Mutating a minibinder against a DUF4309 domain-containing protein

The target was a DUF4309 domain-containing protein from Eubacteriales.

Target sequence: MTTQFKKMLASLTALALLSASFAGCTHSQATGSQNPVSTGSTPASSVSADSTVTSDVSSAPQDSSQVDEQTALLQDIQKAAKEGKVIDIPFSVNTNVIEDVQEKWGKEDKSEYIASAKGIYNTYSKHNAVFAFNKGEQIFEVRTLDGKWKELTLSKVKAVLGKPDYDVTSGKDHIIGYVASKDYKILMVFPKDGDDPKLDHYSVLYPQGTINSMAGDPGRQW

Starting minibinder sequence: GPPPPKNPEEAAELAEEKAIVERLEEKYYAEYQALKADPNATEASKARVRQLQQILIQMGRFLSGP

Folding the sequences together gives this model.
Amino acid sequence: MTTQFKKMLASLTALALLSASFAGCTHSQATGSQNPVSTGSTPASSVSADSTVTSDVSSAPQDSSQVDEQTALLQDIQKAAKEGKVIDIPFSVNTNVIEDVQEKWGKEDKSEYIASAKGIYNTYSKHNAVFAFNKGEQIFEVRTLDGKWKELTLSKVKAVLGKPDYDVTSGKDHIIGYVASKDYKILMVFPKDGDDPKLDHYSVLYPQGTINSMAGDPGRQW
Amino acid sequence: GPPPPKNPEEAAELAEEKAIVERLEEKYYAEYQALKADPNATEASKARVRQLQQILIQMGRFLSGP
Repeated sequence: MTTQFKKMLASLTALALLSASFAGCTHSQATGSQNPVSTGSTPASSVSADSTVTSDVSSAPQDSSQVDEQTALLQDIQKAAKEGKVIDIPFSVNTNVIEDVQEKWGKEDKSEYIASAKGIYNTYSKHNAVFAFNKGEQIFEVRTLDGKWKELTLSKVKAVLGKPDYDVTSGKDHIIGYVASKDYKILMVFPKDGDDPKLDHYSVLYPQGTINSMAGDPGRQW
Repeated sequence: GPPPPKNPEEAAELAEEKAIVERLEEKYYAEYQALKADPNATEASKARVRQLQQILIQMGRFLSGP
């Protein structure tokens, strides 16, 4: 019996003490080592009153150059992904459940079970968003469909974010991935064909919220 | 999720444990869906739904990874 299996059984035994017939084939007594249901994660982001001179605009073009904006955009994508978020979407993987999205945005346009992912994918076309969630309704992937990112080329992404941690071709897609944090990954999907393809879409993934059966879904095995 | 197994014996043990958890997960997921679809929700059934959600999250963490 593996250590992780014992820990999982101990957690479930603790939950079963609140009710009924979970039991099954467990012998571990509750040690109460549940995942902390985060009820107040970080202290407020107290803004540093230190006005860093990073707003010195004299050293950079003031013009809305796509080169400068694209670098800043990719840095912002990486920063948001460290918190489990896609830019402009106010829900995070891991910490939000799909009910949070439904409460704020209402009913999804489309809901589809993807067997290879063992997840349900809800599409919100009005918000350019797709949410994937597991059987516990925990969000494990947020995908943006926003056209704002579609000028980013494969070469530009690699130049700013560096060598991908994951880089494969699958079907018509070229998929690259970056580790954003211990818990979160970025996936970027490009057309396979073309001499420097432009980003089709990107997503933030929480691998611990996925199930091993996602092994058949490209870009998830790293 | 569990770390990758080091040898064939550990791999076989993990596979057996994942199969047990998958069977339990399917049972609890069916109960969860039935309670969520019931228009006659009670305080007890709502409490059970919250408990089942936590059970499913714990099982999902065990089943995650390669």

All structures and effects described here were computed, by predicting each complex and evaluating its interface, and none was measured.

The first mutant carried Glu17Trp, in the binder's first helix, and its predicted affinity was essentially unchanged. The glutamate had rested against the target's Met1, Thr2 and Phe5, hydrogen bonding to Thr2. Tryptophan instead lay against target Phe5 and Leu9, and the binder shifted. New hydrophobic contact may have offset the lost polar bonds. The starting design remained the reference, the best design so far, on which the next mutant was built.

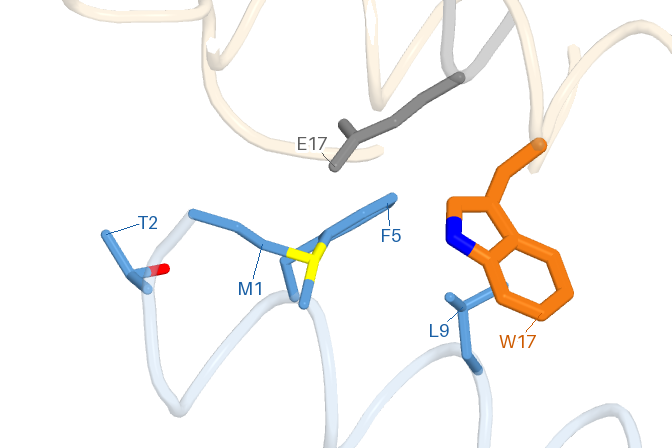
Glu17Trp, with the old side chain in gray, the new one in orange, and target Met1, Thr2, Phe5 and Leu9 in blue. Throughout, dashed lines are the polar contacts of just the one model drawn; a bond that most other predictions lack is treated as absent in the text.

Glu17Thr also left predicted binding about where it was. The short threonine found no lasting partner, and as the binder moved, its Glu13 lost hold of target Met1. This suggested that the hydrogen bonds to the start of the target chain contributed little.

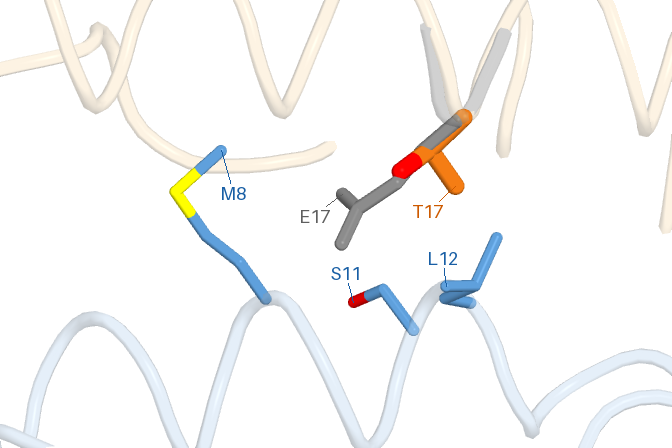
Glu17Thr, with the old binder laid onto the new pose, near target Met8, Ser11 and Leu12.

With Glu17Val, the modelled interaction again held steady. Valine touched target Phe5 and Leu9, as tryptophan had, in a shifted pose. Position 17 thus accepted very different side chains, and the reference kept its glutamate.

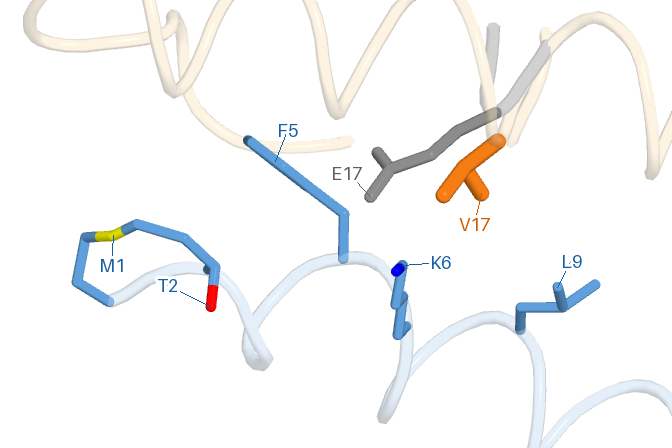
Glu17Val beside target Met1, Thr2, Phe5, Lys6 and Leu9.

Pro66His, at the binder's C-terminus, made no appreciable difference to predicted affinity. Proline had only grazed target Asn212, whereas histidine settled against target Gln208. A contact from a chain end, which is often mobile, may be worth little, and the mutation was not kept.

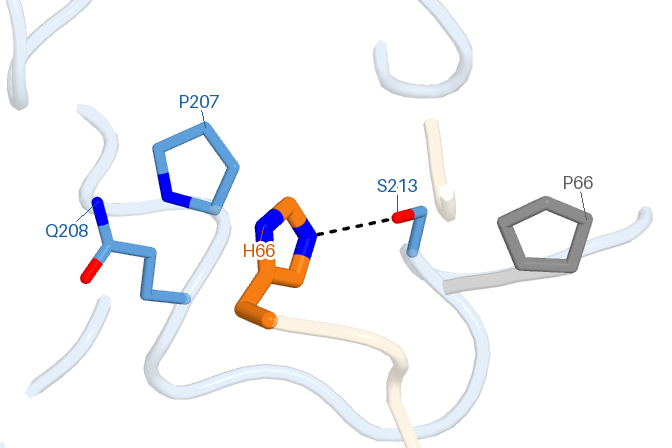
Pro66His, with the old binder laid onto the new pose, near target Pro207, Gln208 and Ser213.

The next mutant combined Tyr28Gln and Tyr29Ile in the first helix, and predicted binding was weaker. Tyr28 had made no consistent contact, but Tyr29 had leaned on target Lys135, and an aromatic ring makes a good surface for a lysine's long side chain. The mutant could not be placed reliably on the target, so its contacts were unknown, and neither mutation could be blamed alone.

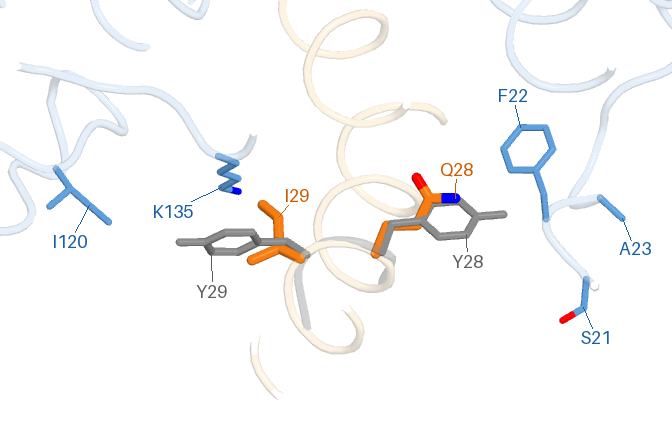
Tyr28Gln and Tyr29Ile, laid onto the earlier design's pose, with target Ser21, Phe22, Ala23, Ile120 and Lys135.

Pro2Tyr, in the binder's opening loop, came together with Gln51Ala, in its second helix, and predicted affinity increased. Tyrosine touched target Gln4, as proline had. Alanine gave up the glutamine's hydrogen bond to the backbone of target Leu15 and only brushed target Ser19. These contacts did not explain the gain or show which mutation produced it. Both entered the new reference.

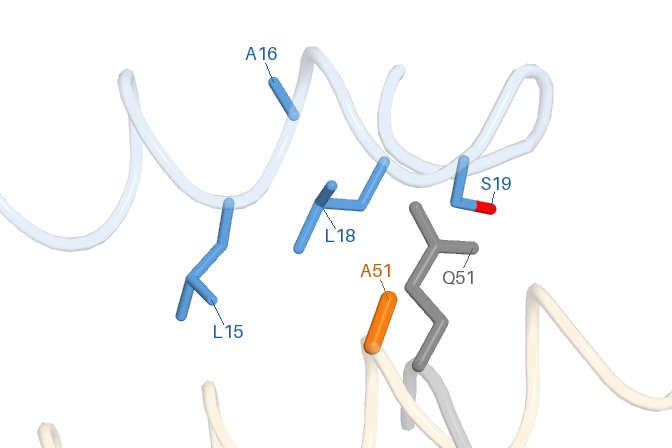
Gln51Ala beside target Leu15, Ala16, Leu18 and Ser19.

Back in the first helix, Tyr29Glu made the modelled interaction far weaker. The ring that had lain against target Lys135 was gone, and no dependable binding pose emerged. Glutamate might seem a natural partner for lysine, but the result suggested that the tyrosine's broad surface mattered more than an opposite charge.

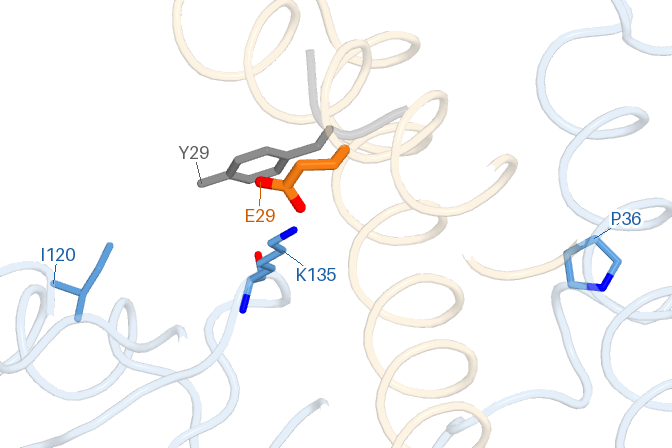
Tyr29Glu with target Pro36, Ile120 and Lys135.

When Val21Ile was paired with Tyr29Gln, predicted affinity decreased sharply. In the reference, Val21 had sat against target Phe5 and Met8, and Tyr29 against target Lys135; the mutant's placement was too uncertain to compare. The larger isoleucine may have contributed, but every mutant lacking Tyr29 had now lost ground, which pointed to the tyrosine.

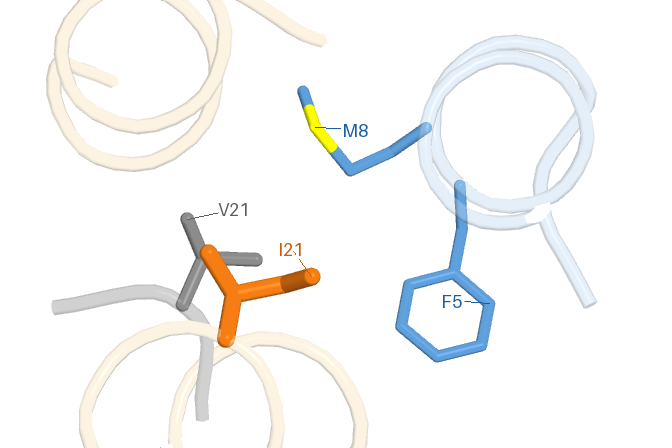
Val21Ile beside target Phe5 and Met8.

Leu63Arg, near the end of the second helix, also gave much weaker predicted binding. Leucine had made only glancing contact with target Asn212 in the reference, and the arginine mutant had no trustworthy pose. So light a contact did not account for the loss, although a long, charged side chain may have been hard to accommodate there. The reference stayed as it was.

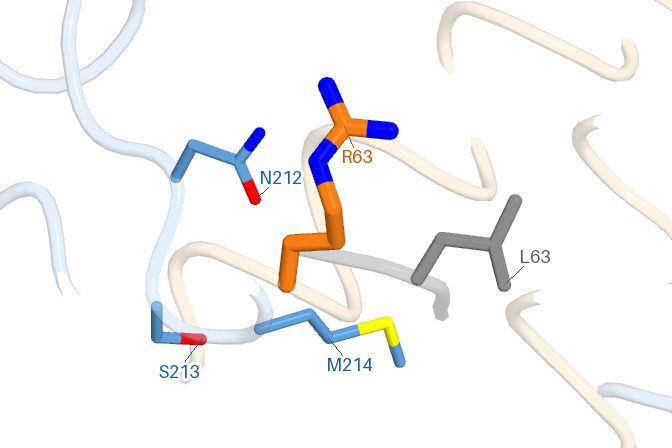
Leu63Arg near target Asn212, Ser213 and Met214.

With Tyr32Leu, in the first helix, the modelled interaction got stronger. Tyrosine had both touched and hydrogen bonded to target Glu137, and leucine kept the contact without the bond. Nearby, binder Lys36 came to rest against Glu137, while binder Gln53 traded its hydrogen bond to the backbone of target Gly136 for bonds to target Glu99 and Glu137. Removing the tyrosine may have let these neighbors engage the acidic patch better. This mutant became the reference.

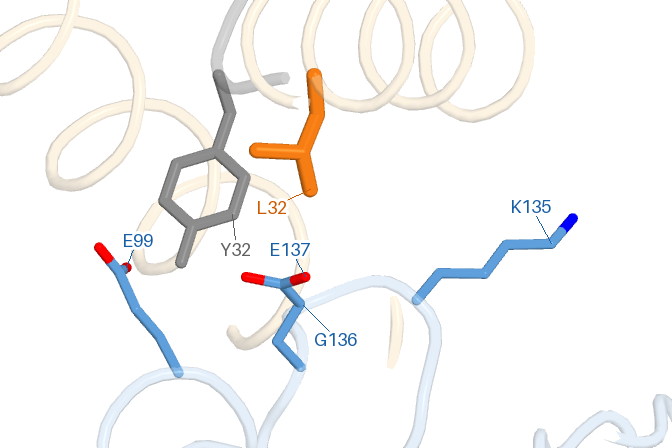
Tyr32Leu with target Glu99, Lys135, Gly136 and Glu137.

Ile55Val trimmed a side chain in the second helix and left predicted affinity about the same. Isoleucine had met target Leu12, whereas valine met Ser11 and Leu15 on the same target helix. Binder Tyr28 and Arg48 gained contacts along that helix while Gln54 and Gln58 lost theirs, apparently an even exchange. Ile55 was retained.

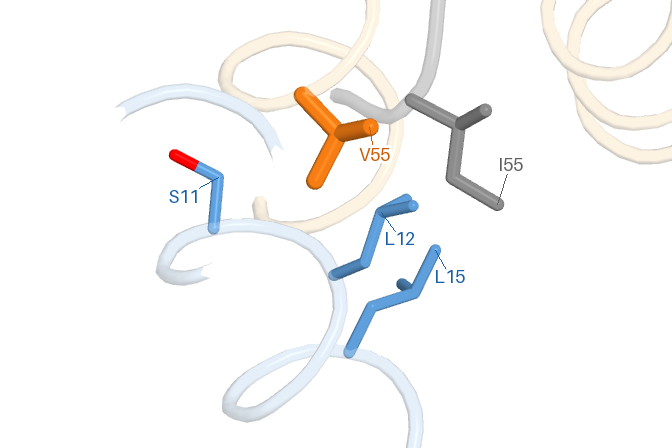
Ile55Val beside target Ser11, Leu12 and Leu15.

Leu32Tyr and Ala51Gln together restored two starting residues, and predicted affinity decreased. The hydrogen bonds to target Glu137 and the backbone of target Leu15 returned, but the pose shifted, separating binder Lys36 from its packing against Glu137 and binder Ser64 from target Ile211. The result agreed with the earlier preference for leucine over tyrosine at position 32, leaving the role of position 51 unresolved. Neither reversal was kept.

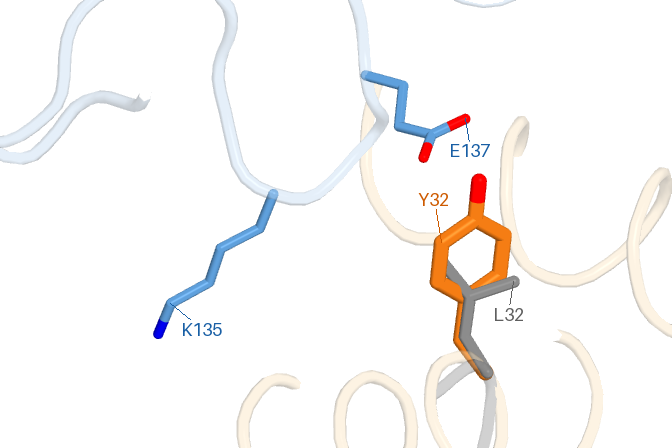
Leu32Tyr, with the old binder laid onto the new pose, beside target Lys135 and Glu137.

Gly60Thr added a side chain to the second helix, and predicted binding was stronger. Glycine had had no stable partner, but threonine reached target Asn134, Gly209 and Thr210. The binder shifted, bringing its Leu63 against target Ile211 and moving its Ser64 from Ile211 to target Gln208. Threonine probably filled a space between the target's strand and loop that glycine had left empty, and it was carried forward.

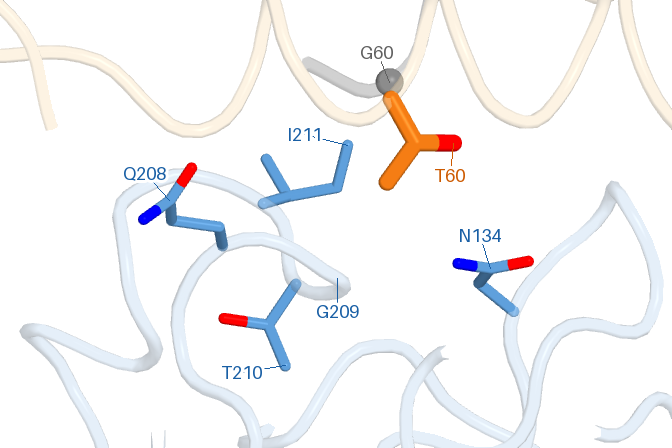
Gly60Thr among target Asn134, Gln208, Gly209, Thr210 and Ile211.

On that new reference, Leu32Phe increased predicted affinity. Leucine by then only skimmed target Lys135 and Glu137, whereas phenylalanine lay against Glu137. Binder Gln53 regained its hydrogen bond to the backbone of target Gly136 and lost the one to target Glu99. Taken with the tyrosine results, this suggested that position 32 favored a nonpolar side chain, with a ring giving useful reach provided it carried no hydroxyl. Phe32 joined the reference.

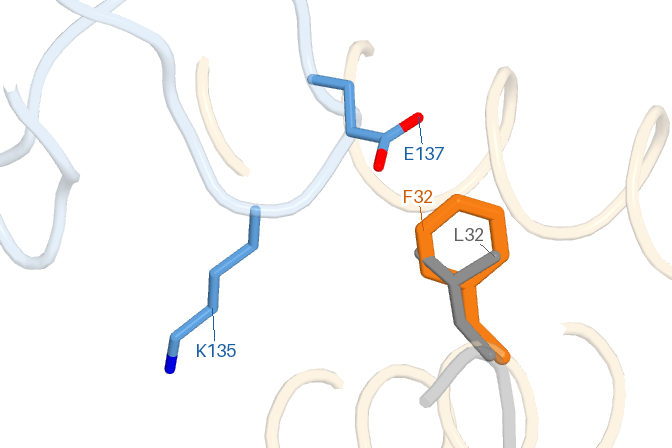
Leu32Phe beside target Lys135 and Glu137.

The modelled interaction got much weaker with Leu56Trp, in the second helix. Tryptophan touched target Lys135 and Gly136, just as leucine had, but its neighbors suffered. Binder Gln53 lost its hydrogen bond to Gly136, binder Ile57 lost contact with that glycine, and binder Thr60 parted from target Asn134. The bulky ring probably propped the helix away from a closely fitting surface, and Leu56 stayed.

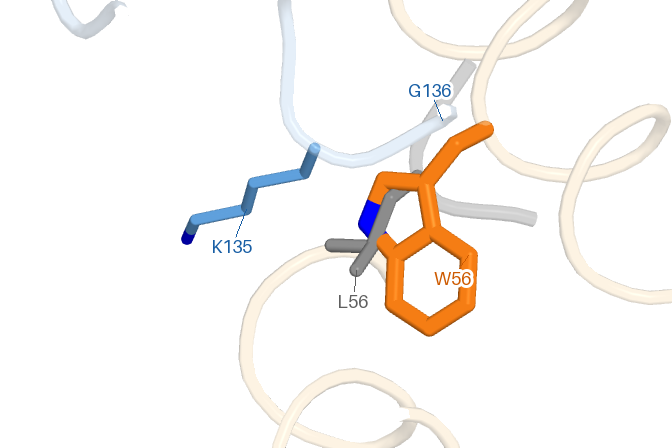
Leu56Trp against target Lys135 and Gly136.

Thr60His brought a large decrease in predicted affinity. Histidine kept the contact with target Asn134 and reached target Ile211, but lost those that threonine had made with target Gly209 and Thr210. Since both glycine and histidine fared worse than threonine, the site seemed to call for a side chain of modest size.

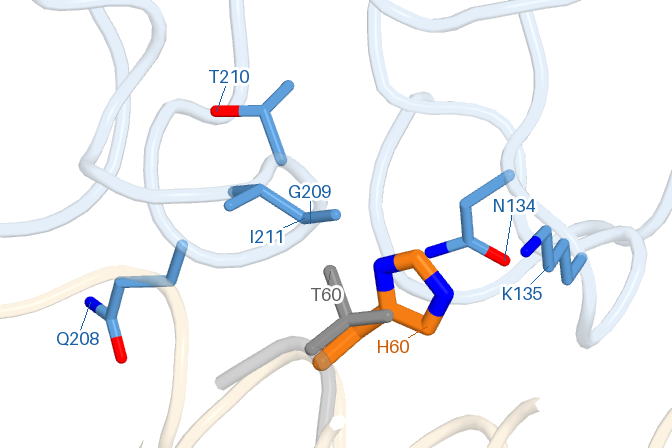
Thr60His among target Asn134, Lys135, Gln208, Gly209, Thr210 and Ile211.

The best design overall was the reference carrying Pro2Tyr, Tyr32Phe, Gln51Ala and Gly60Thr. Its predicted binding was far stronger than that of the starting design, and its interface was modelled with confidence.

Final sequence: GYPPPKNPEEAAELAEEKAIVERLEEKYYAEFQALKADPNATEASKARVRALQQILIQMTRFLSGP

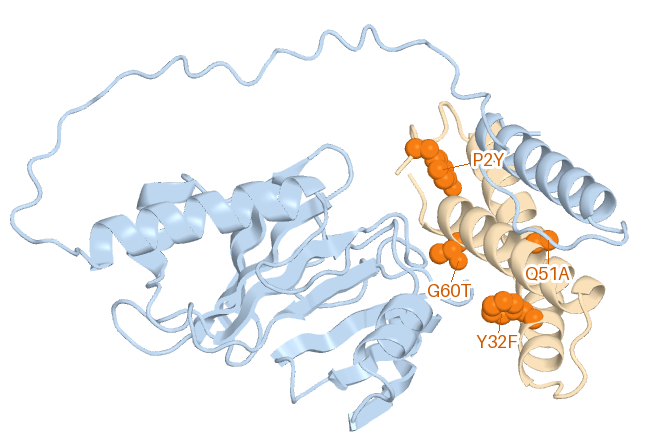
The whole final complex, with the target in pale blue, the binder in pale orange, and side chains that differ from the start as orange spheres.

What the predictions favored was a close fit around target residues Asn134 to Glu137 and the neighboring target loop from Gln208 to Ser213. On the binder, that meant tyrosine at position 29 against target Lys135, and a nonpolar residue at 32, best of all phenylalanine, against target Glu137. It also meant leucine at 56 over target Lys135 and Gly136, a compact threonine at 60 between target Asn134 and the loop, and leucine at 63 beside target Ile211. Binder Glu25 and Lys36 added salt bridges to target Lys135 and Glu137, respectively, though neither was tested. Binder Val21, Ile55 and Phe62 covered the hydrophobic face of the target's N-terminal helix, while positions 17, 55 and 66 tolerated the substitutions tried.

The predictions argued against replacing Tyr29, putting bulky rings at 56 or 60, and placing arginine at 63. They also gave no reason to preserve every hydrogen bond, since those from positions 17, 32 and 51 were lost in mutants whose predicted binding was as strong or stronger.